Designing a nanobody against an aldehyde-activating protein

A phenylalanine on a strand offers its aromatic ring at the site we are studying on the aldehyde-activating protein from Alphaproteobacteria. Our binder is a nanobody, and a script chooses its mutations, each time starting from the best design so far, the working design. Every structure and outcome here is computed, and none is measured.

Target sequence: MLISGQCLCGAVHYRGETEPQFQVKCYCTDCRKSSAAGHAAMMGFAREAIAVSGEVKEFHSRADSGTEVARAFCPICGSGIYSKNAAMPHLIFLRASTLDNPDLFAPQIVVWAARAPSWDPVAKGIQAFSEGPPRG

Starting nanobody: EVQLVESGGGLVQAGGSLRLFCAASGFTLRRIPIAWLRQAPGKRREWVALIISDEFTFYADSVKDRFTISRDNAKNTVSLQMNSLKPEDTAIYFCARLYNGKLDLWGQGTQVTVSS

Backbone model:
Amino acid sequence: MLISGQCLCGAVHYRGETEPQFQVKCYCTDCRKSSAAGHAAMMGFAREAIAVSGEVKEFHSRADSGTEVARAFCPICGSGIYSKNAAMPHLIFLRASTLDNPDLFAPQIVVWAARAPSWDPVAKGIQAFSEGPPRG
Amino acid sequence: EVQLVESGGGLVQAGGSLRLFCAASGFTLRRIPIAWLRQAPGKRREWVALIISDEFTFYADSVKDRFTISRDNAKNTVSLQMNSLKPEDTAIYFCARLYNGKLDLWGQGTQVTVSS
């Protein structure tokens, strides 16, 4: 699969030729706030399979599980590009909203579904988990 | 040649416990998301638990706080500890690998029967 995407202004872009290891919608509070939407739509890839070009800025935080998460965004236009989770050091999670072809995103699961706001409901026909990992 | 094989199923009385194992051969389970699913007679297959990493585990509401999914990288296995079993937990239990955006490798299943 050819994967490509870019931020709103085009200064940051990525490319890869690989298959995603998994595809998820996350409704946790950190994902909601960092995506500026009701949830984050994310595709997990092997880090070495994705080439990111352009300058990103990373915001580092600790998830409810206690795991460190880095969220990269374009410092010019603010677009969220990817996240990296220390519990899964081999993966990079690309924001599906930045895909050049957004229809390549085919989510299989929803996590933290109990946190879905009323205006962004969980779609029917997809496996949804009400809660995520226990707090660390 | 890659395989997943479930074991540990059997007959148990309500309130009892059982531990299922999912063993991989031909590839390592390390860092690979593994799901447990189950299918009761006449019912659709449903997700029970998912392990993405040791810190990222998810459970269906019906089994939360009773079931625990875990990984043993040294033995190349994922296990499902099932406590406080109910007759409604009676099903064939399958483990499956989540890879390339789908559940692409399945075990043959192991029967769990919970008697009242």

Numbering runs sequentially along each chain, without an antibody scheme. That phenylalanine is target Phe22, and binder Pro33 and Ile52 start out against it. In the nanobody's framework, Trp47 lies on target Ile109, Gln127 and Phe129, Asp61 hydrogen-bonds to target Ser130, and Lys64 forms a salt bridge with target Glu131.

We begin in CDR3, where binder Gly101 makes a backbone hydrogen bond to target Gln108. Is the G101S variant worth pursuing for binding?

Prediction: Yes, it is expected to bind better. Serine keeps that bond, pairs its backbone with the target's at Pro20 and Gln21, and hydrogen-bonds through its hydroxyl to the Pro20 backbone and to Gln23. This small polar side chain probably fastens the loop to the start of the strand. G101S joins the working design.

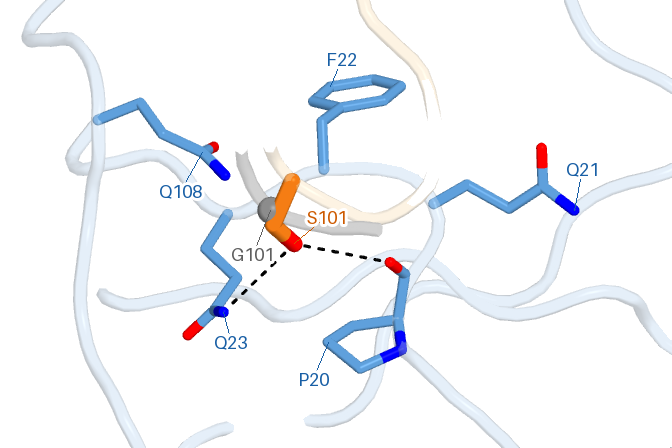
G101S beside target Pro20, Gln21, Gln23 and Gln108, with the old residue gray, the new one orange and the target's residues blue. These views use one predicted model apiece and draw its polar contacts as dashes; some don't hold up in repeat predictions, and the text doesn't count them.

Binder Arg31 rests on target His90, Phe58 on target Val111, Phe129, Gly132 and Pro133, and Asn100 on target Glu19. Where does a variant with R31T, F58D and N100K land relative to the working design?

Prediction: Far below it. No reliable pose emerges, so we cannot read new contacts. Putting aspartate's charge on a hydrophobic patch is a plausible cause, though the mutations are not separated.

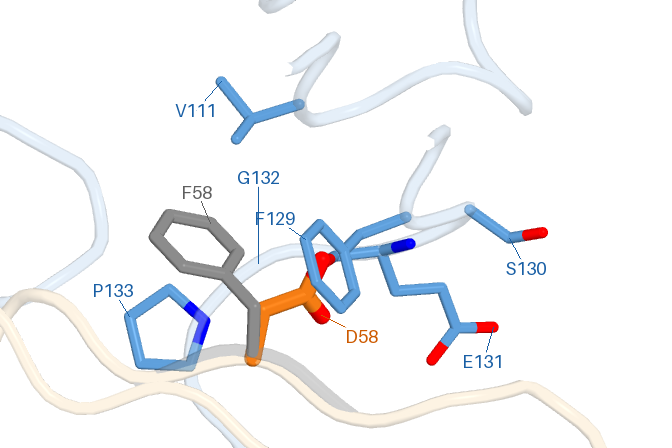
F58D laid onto the earlier pose, near target Val111, Phe129 and Pro133.

In CDR2, binder Glu55 grazes target Thr67, Ala87 and Pro133, and Phe56 leans on target Met88. Binder Asn100 still meets target Glu19. Do E55A, F56W and N100R compromise binding?

Prediction: No, together they improve modelled binding. Ala55 brushes target Thr67 and Ala87, Trp56 stays on Met88, and Arg100 stays on Glu19. The contacts change too little to explain the gain. A broader ring against methionine or a positive charge near glutamate may help, but no single mutation can take the credit. All three are carried forward.

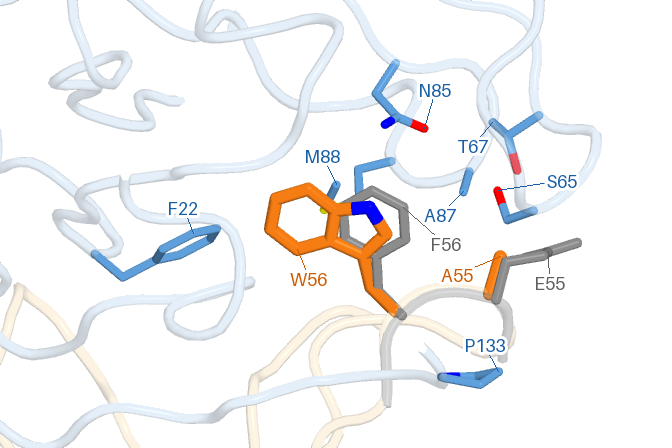
F56W and E55A near target Thr67, Ala87 and Met88.

Binder Leu98, in CDR3, sits against target Phe22. Is L98M harmful or helpful to the complex?

Prediction: Neither; it is roughly neutral. Methionine only skims target Gln21 and Phe22, which suggests that close packing here is dispensable. We keep leucine.

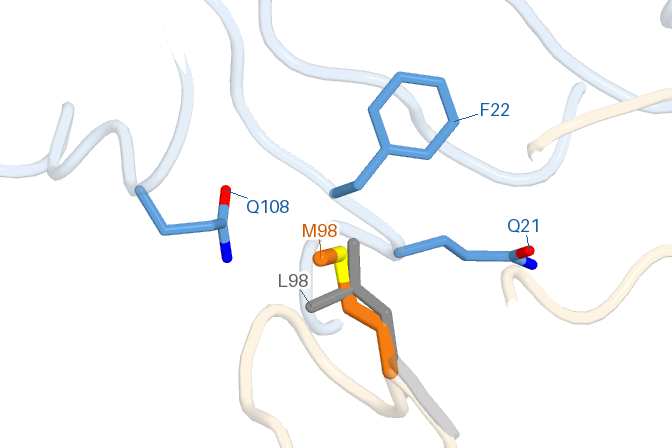
L98M beside target Gln21, Phe22 and Gln108.

Binder Trp56 touches target Met88, Thr57 has no steady partner, and Ser101 bonds to target Pro20, Gln21, Gln23 and Gln108. Does a variant with W56F, T57I and S101G gain or lose affinity?

Prediction: It loses a great deal of computed affinity. Phe56 meets target Phe22, Met88 and Pro133, and Ile57 reaches Pro134, but Gly101 retains only a faint touch on Gln108. Since serine helps on its own, losing its hydrogen bonds probably explains part of the drop.

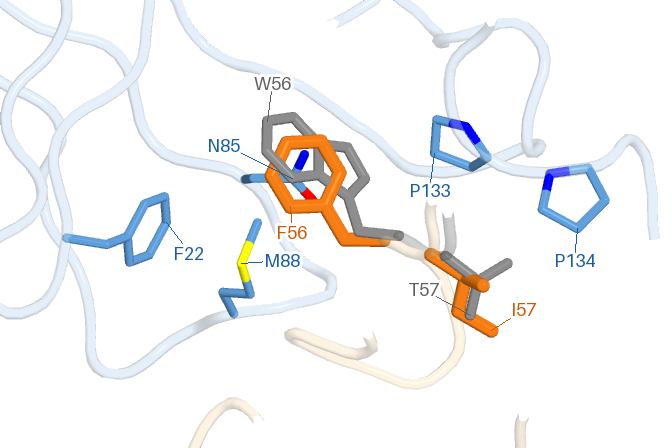
W56F and T57I near target Phe22, Met88, Pro133 and Pro134.

Binder Leu50, in CDR2, presses on target Phe129. Is the L50W variant worth pursuing?

Prediction: No, it is expected to bind worse. Tryptophan keeps target Phe129 and adds Phe22, Val24 and Ile109, so more contact need not mean a better fit. Its bulk may disturb the seating of neighbouring side chains.

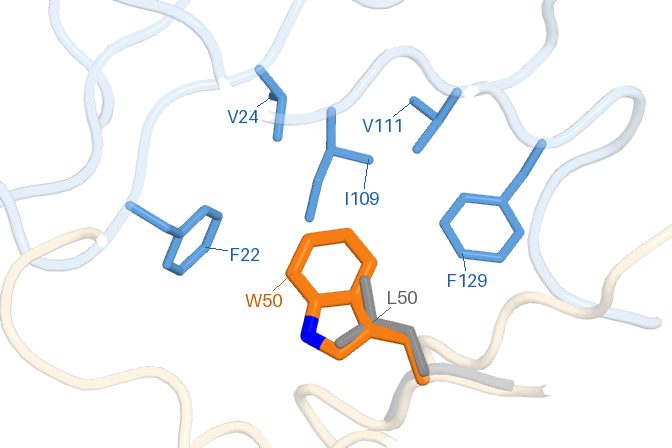
L50W among target Phe22, Val24, Ile109 and Phe129.

Binder Pro33, in CDR1, now only grazes target Phe22. Thr57 lacks a steady contact, and Phe58 covers target Val111 and Phe129. Where does a variant with P33I, T57L and F58Y land?

Prediction: Below the working design. Ile33 settles on target Phe22, Leu57 skims Gly132 through Pro134, and Tyr58 adds Gly132 and Pro133. Binder Ser53 also gains a hydrogen bond to the target's Ala87 backbone, and Trp56 reaches target Asn85 and Phe93. These added contacts do not explain the loss.

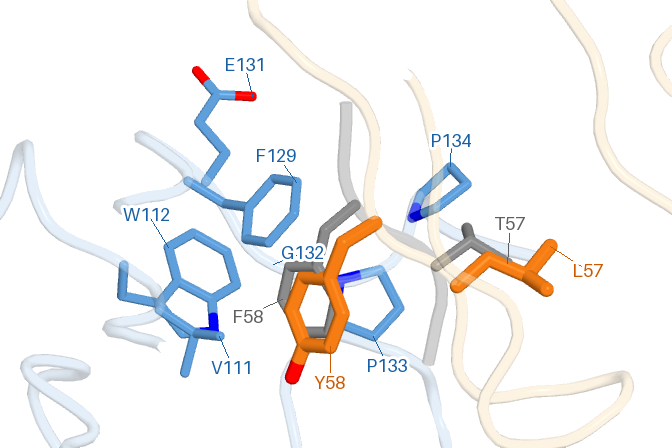
F58Y and T57L near target Val111, Phe129, Pro133 and Pro134.

Return to binder Arg31, which lies against target His90 from CDR1. Does R31G compromise binding?

Prediction: Yes, modelled binding weakens. Glycine loses target His90 and scarcely reaches Gln21. The long arginine side chain probably supplies useful packing, and glycine may also loosen the loop.

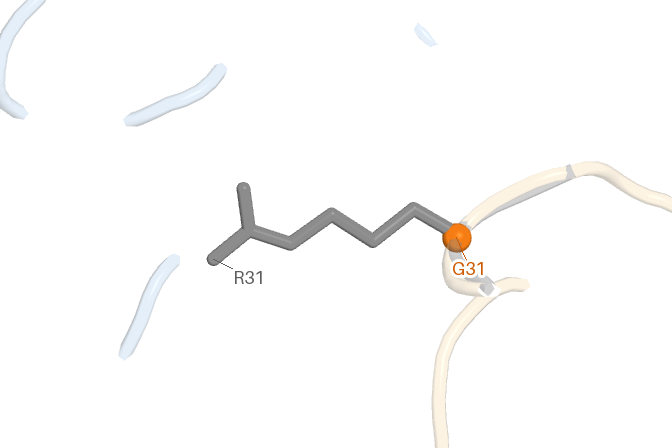
R31G with the old binder laid onto the new pose and no target residue close enough to draw.

Binder Leu50 and Phe58 share target Phe129, Phe58 also covers target Val111, and Leu98 meets target Phe22. Are L50S, F58W and L98F together harmful or helpful?

Prediction: Very harmful. The nanobody cannot be placed with confidence. Shrinking one hydrophobic side chain to serine while enlarging two others may spoil the shape of the binding face, but we cannot assign the blame.

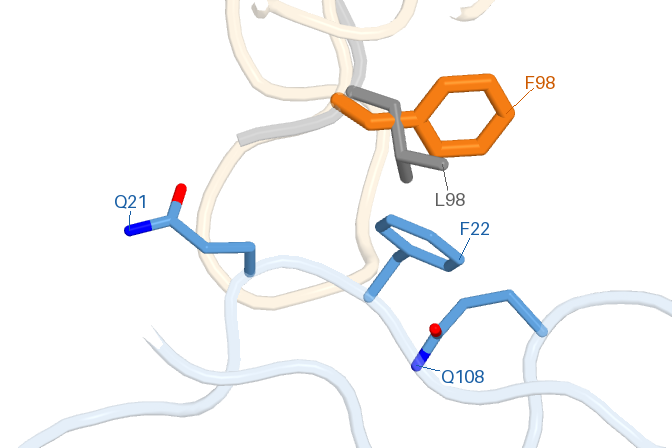
L98F laid onto the earlier pose, beside target Gln21, Phe22 and Gln108.

Take binder Leu50 and Leu98 again, on target Phe129 and Phe22, along with Ser101 and its hydrogen bonds around target Gln21. Does a variant with L50G, L98F and S101R gain or lose affinity?

Prediction: Its computed affinity falls sharply. Gly50 has no steady contact, Phe98 lies on target Phe22 and Gln108, and Arg101 turns to target Ala106 and bonds to the Leu104 backbone. Binder Phe58 gains target Ile109, while Arg100 gains a salt bridge to target Glu19 and a backbone hydrogen bond to Gln23. These gains apparently cannot replace the leucine's packing and the serine's bonds.

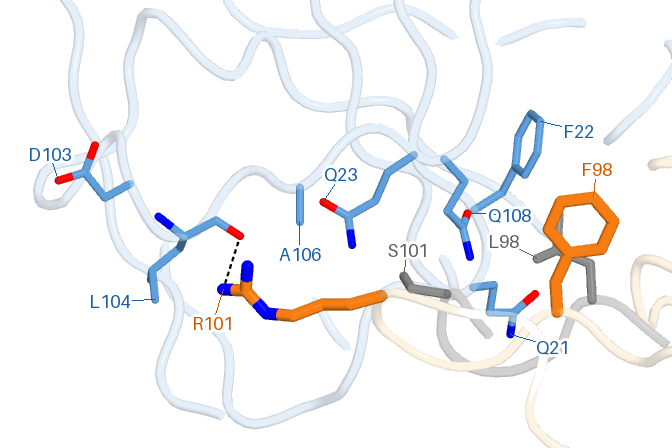
S101R and L98F near target Phe22, Leu104, Ala106 and Gln108.

Suppose binder Leu98, against target Phe22, becomes its isomer. Is the L98I variant worth pursuing?

Prediction: Not for binding, which is expected to stay about the same. Isoleucine lightly touches target Gln21, Phe22 and Gln108. As with methionine, a looser nonpolar contact seems sufficient. Leucine stays.

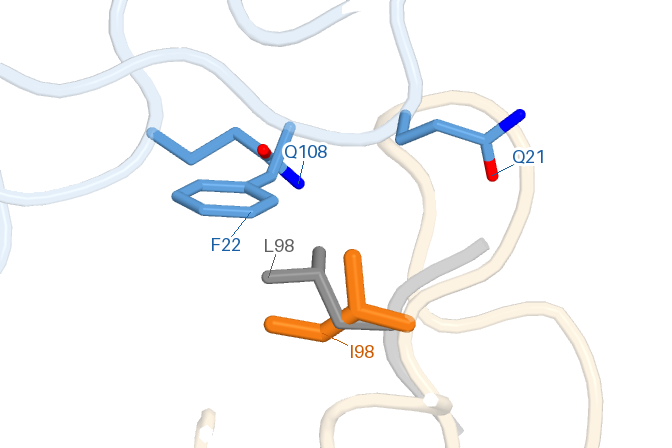
L98I beside target Gln21, Phe22 and Gln108.

Binder Phe58 lays its ring on target Val111 and Phe129. Where does the F58L variant land relative to the working design?

Prediction: On par. Leucine keeps both partners and adds target Gly132 and Pro133. The patch appears to accept a hydrophobic side chain without needing an aromatic one. We retain Phe58.

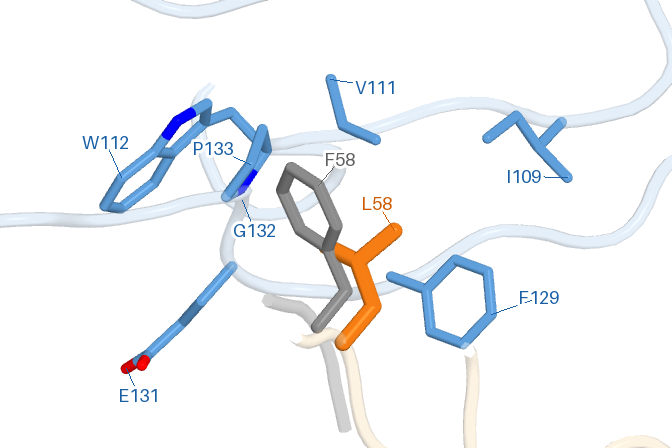
F58L near target Val111, Phe129, Gly132 and Pro133.

Binder Ile52, in CDR2, rests against the ring of target Phe22. Does I52K compromise binding?

Prediction: Yes, modelled binding suffers severely, and there is no dependable pose. Lysine probably brings its charge into a nonpolar contact, where little would repay the cost of shedding water.

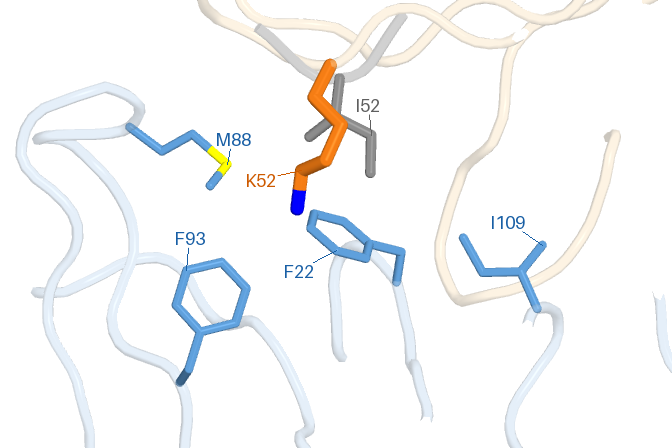
I52K laid onto the earlier pose, among target Phe22, Met88, Phe93 and Ile109.

Binder Ser53 sits against target Met88, Tyr59 grazes target Phe129, and Arg100 meets target Glu19. Are S53F, Y59S and R100K harmful or helpful to the complex?

Prediction: Strongly harmful. Phe53 touches target Met88 and Leu91, while Ser59 and Lys100 keep the old partners. Crowding at position 53 is possible, but the contacts leave the cause open.

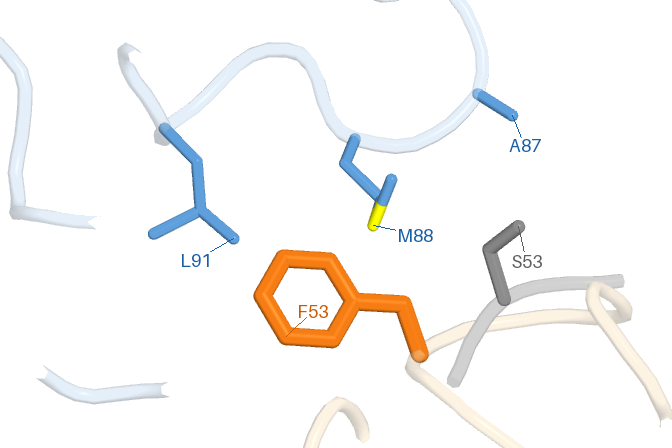
S53F beside target Ala87, Met88 and Leu91.

Now change only binder Ser53, the small CDR2 residue against target Met88. Does the S53I variant gain or lose affinity?

Prediction: It loses computed affinity, although isoleucine contacts both target Ala87 and Met88. This loop may prefer a small polar neighbour, which would also fit the result with phenylalanine.

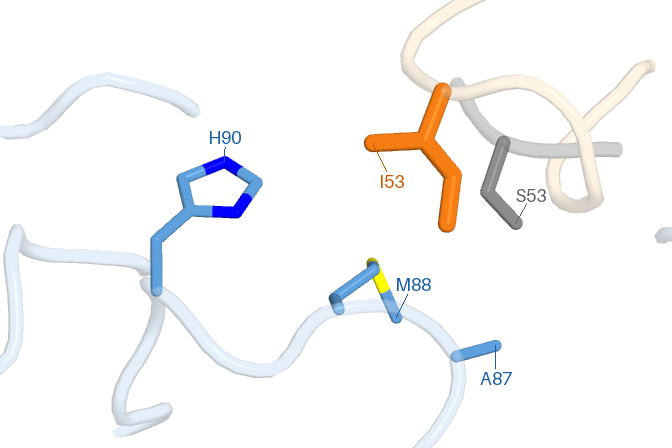
S53I beside target Ala87, Met88 and His90.

Binder Leu50 and Ile52 meet target Phe129 and Phe22, and Ser101 bonds to target Pro20, Gln21, Gln23 and Gln108. Is a variant with L50Y, I52S and S101A worth pursuing?

Prediction: No, it is expected to bind far worse, and its pose is too uncertain to read. Added bulk at 50, lost hydrophobic surface at 52 and the missing hydroxyl at 101 could each contribute.

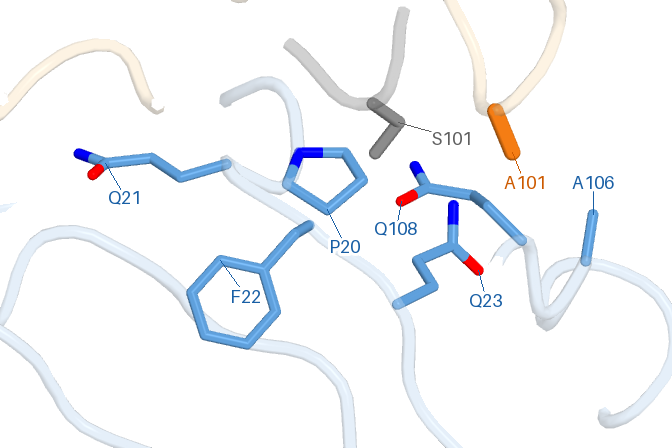
S101A near target Pro20, Gln21, Gln23 and Gln108.

Consider an unbranched, nonpolar replacement for binder Ile52, on target Phe22. Where does the I52M variant land?

Prediction: Below the working design. Methionine still lies on Phe22, so the contact alone does not explain the loss. Isoleucine's stiffer, branched shape may fit the ring better.

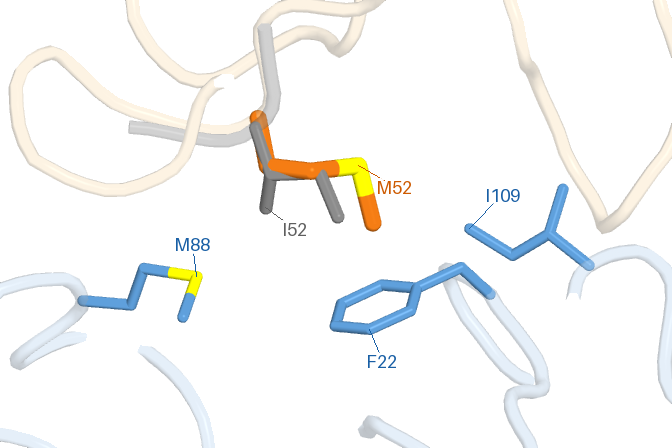
I52M among target Phe22, Met88 and Ile109.

The best design overall carries E55A, F56W, N100R and G101S. It is predicted to bind far better than the starting nanobody, with moderate confidence in the modelled interface.

Final sequence: EVQLVESGGGLVQAGGSLRLFCAASGFTLRRIPIAWLRQAPGKRREWVALIISDAWTFYADSVKDRFTISRDNAKNTVSLQMNSLKPEDTAIYFCARLYRSKLDLWGQGTQVTVSS

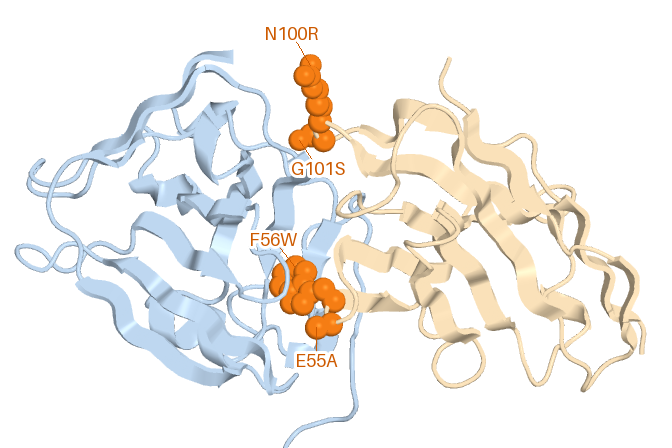
The whole final complex, with the target pale blue, the binder pale orange and the side chains that differ from the start as orange spheres.

So what does this target want from a binder? The predictions favor serine at binder position 101, bonding to target Pro20, Gln21, Gln23 and Gln108. They also favor medium-sized aliphatic side chains on two target phenylalanines: binder Ile52 on Phe22 and binder Leu50 on Phe129. Along the target loop bearing Met88 and His90, they prefer a small Ser53 and a long Arg31. Binder Ala55, Trp56 and Arg100 are favored as a group, while framework Trp47 and Asp61 keep their contacts but remain untested.

There is some freedom at binder position 58, which accepts phenylalanine or leucine, and at 98, which accepts leucine, isoleucine or methionine. The predictions argue against lysine or even methionine at 52, extra bulk at 50 or 53, and glycine at 31 or 101. They also caution against choosing a larger side chain merely because it touches more of the target.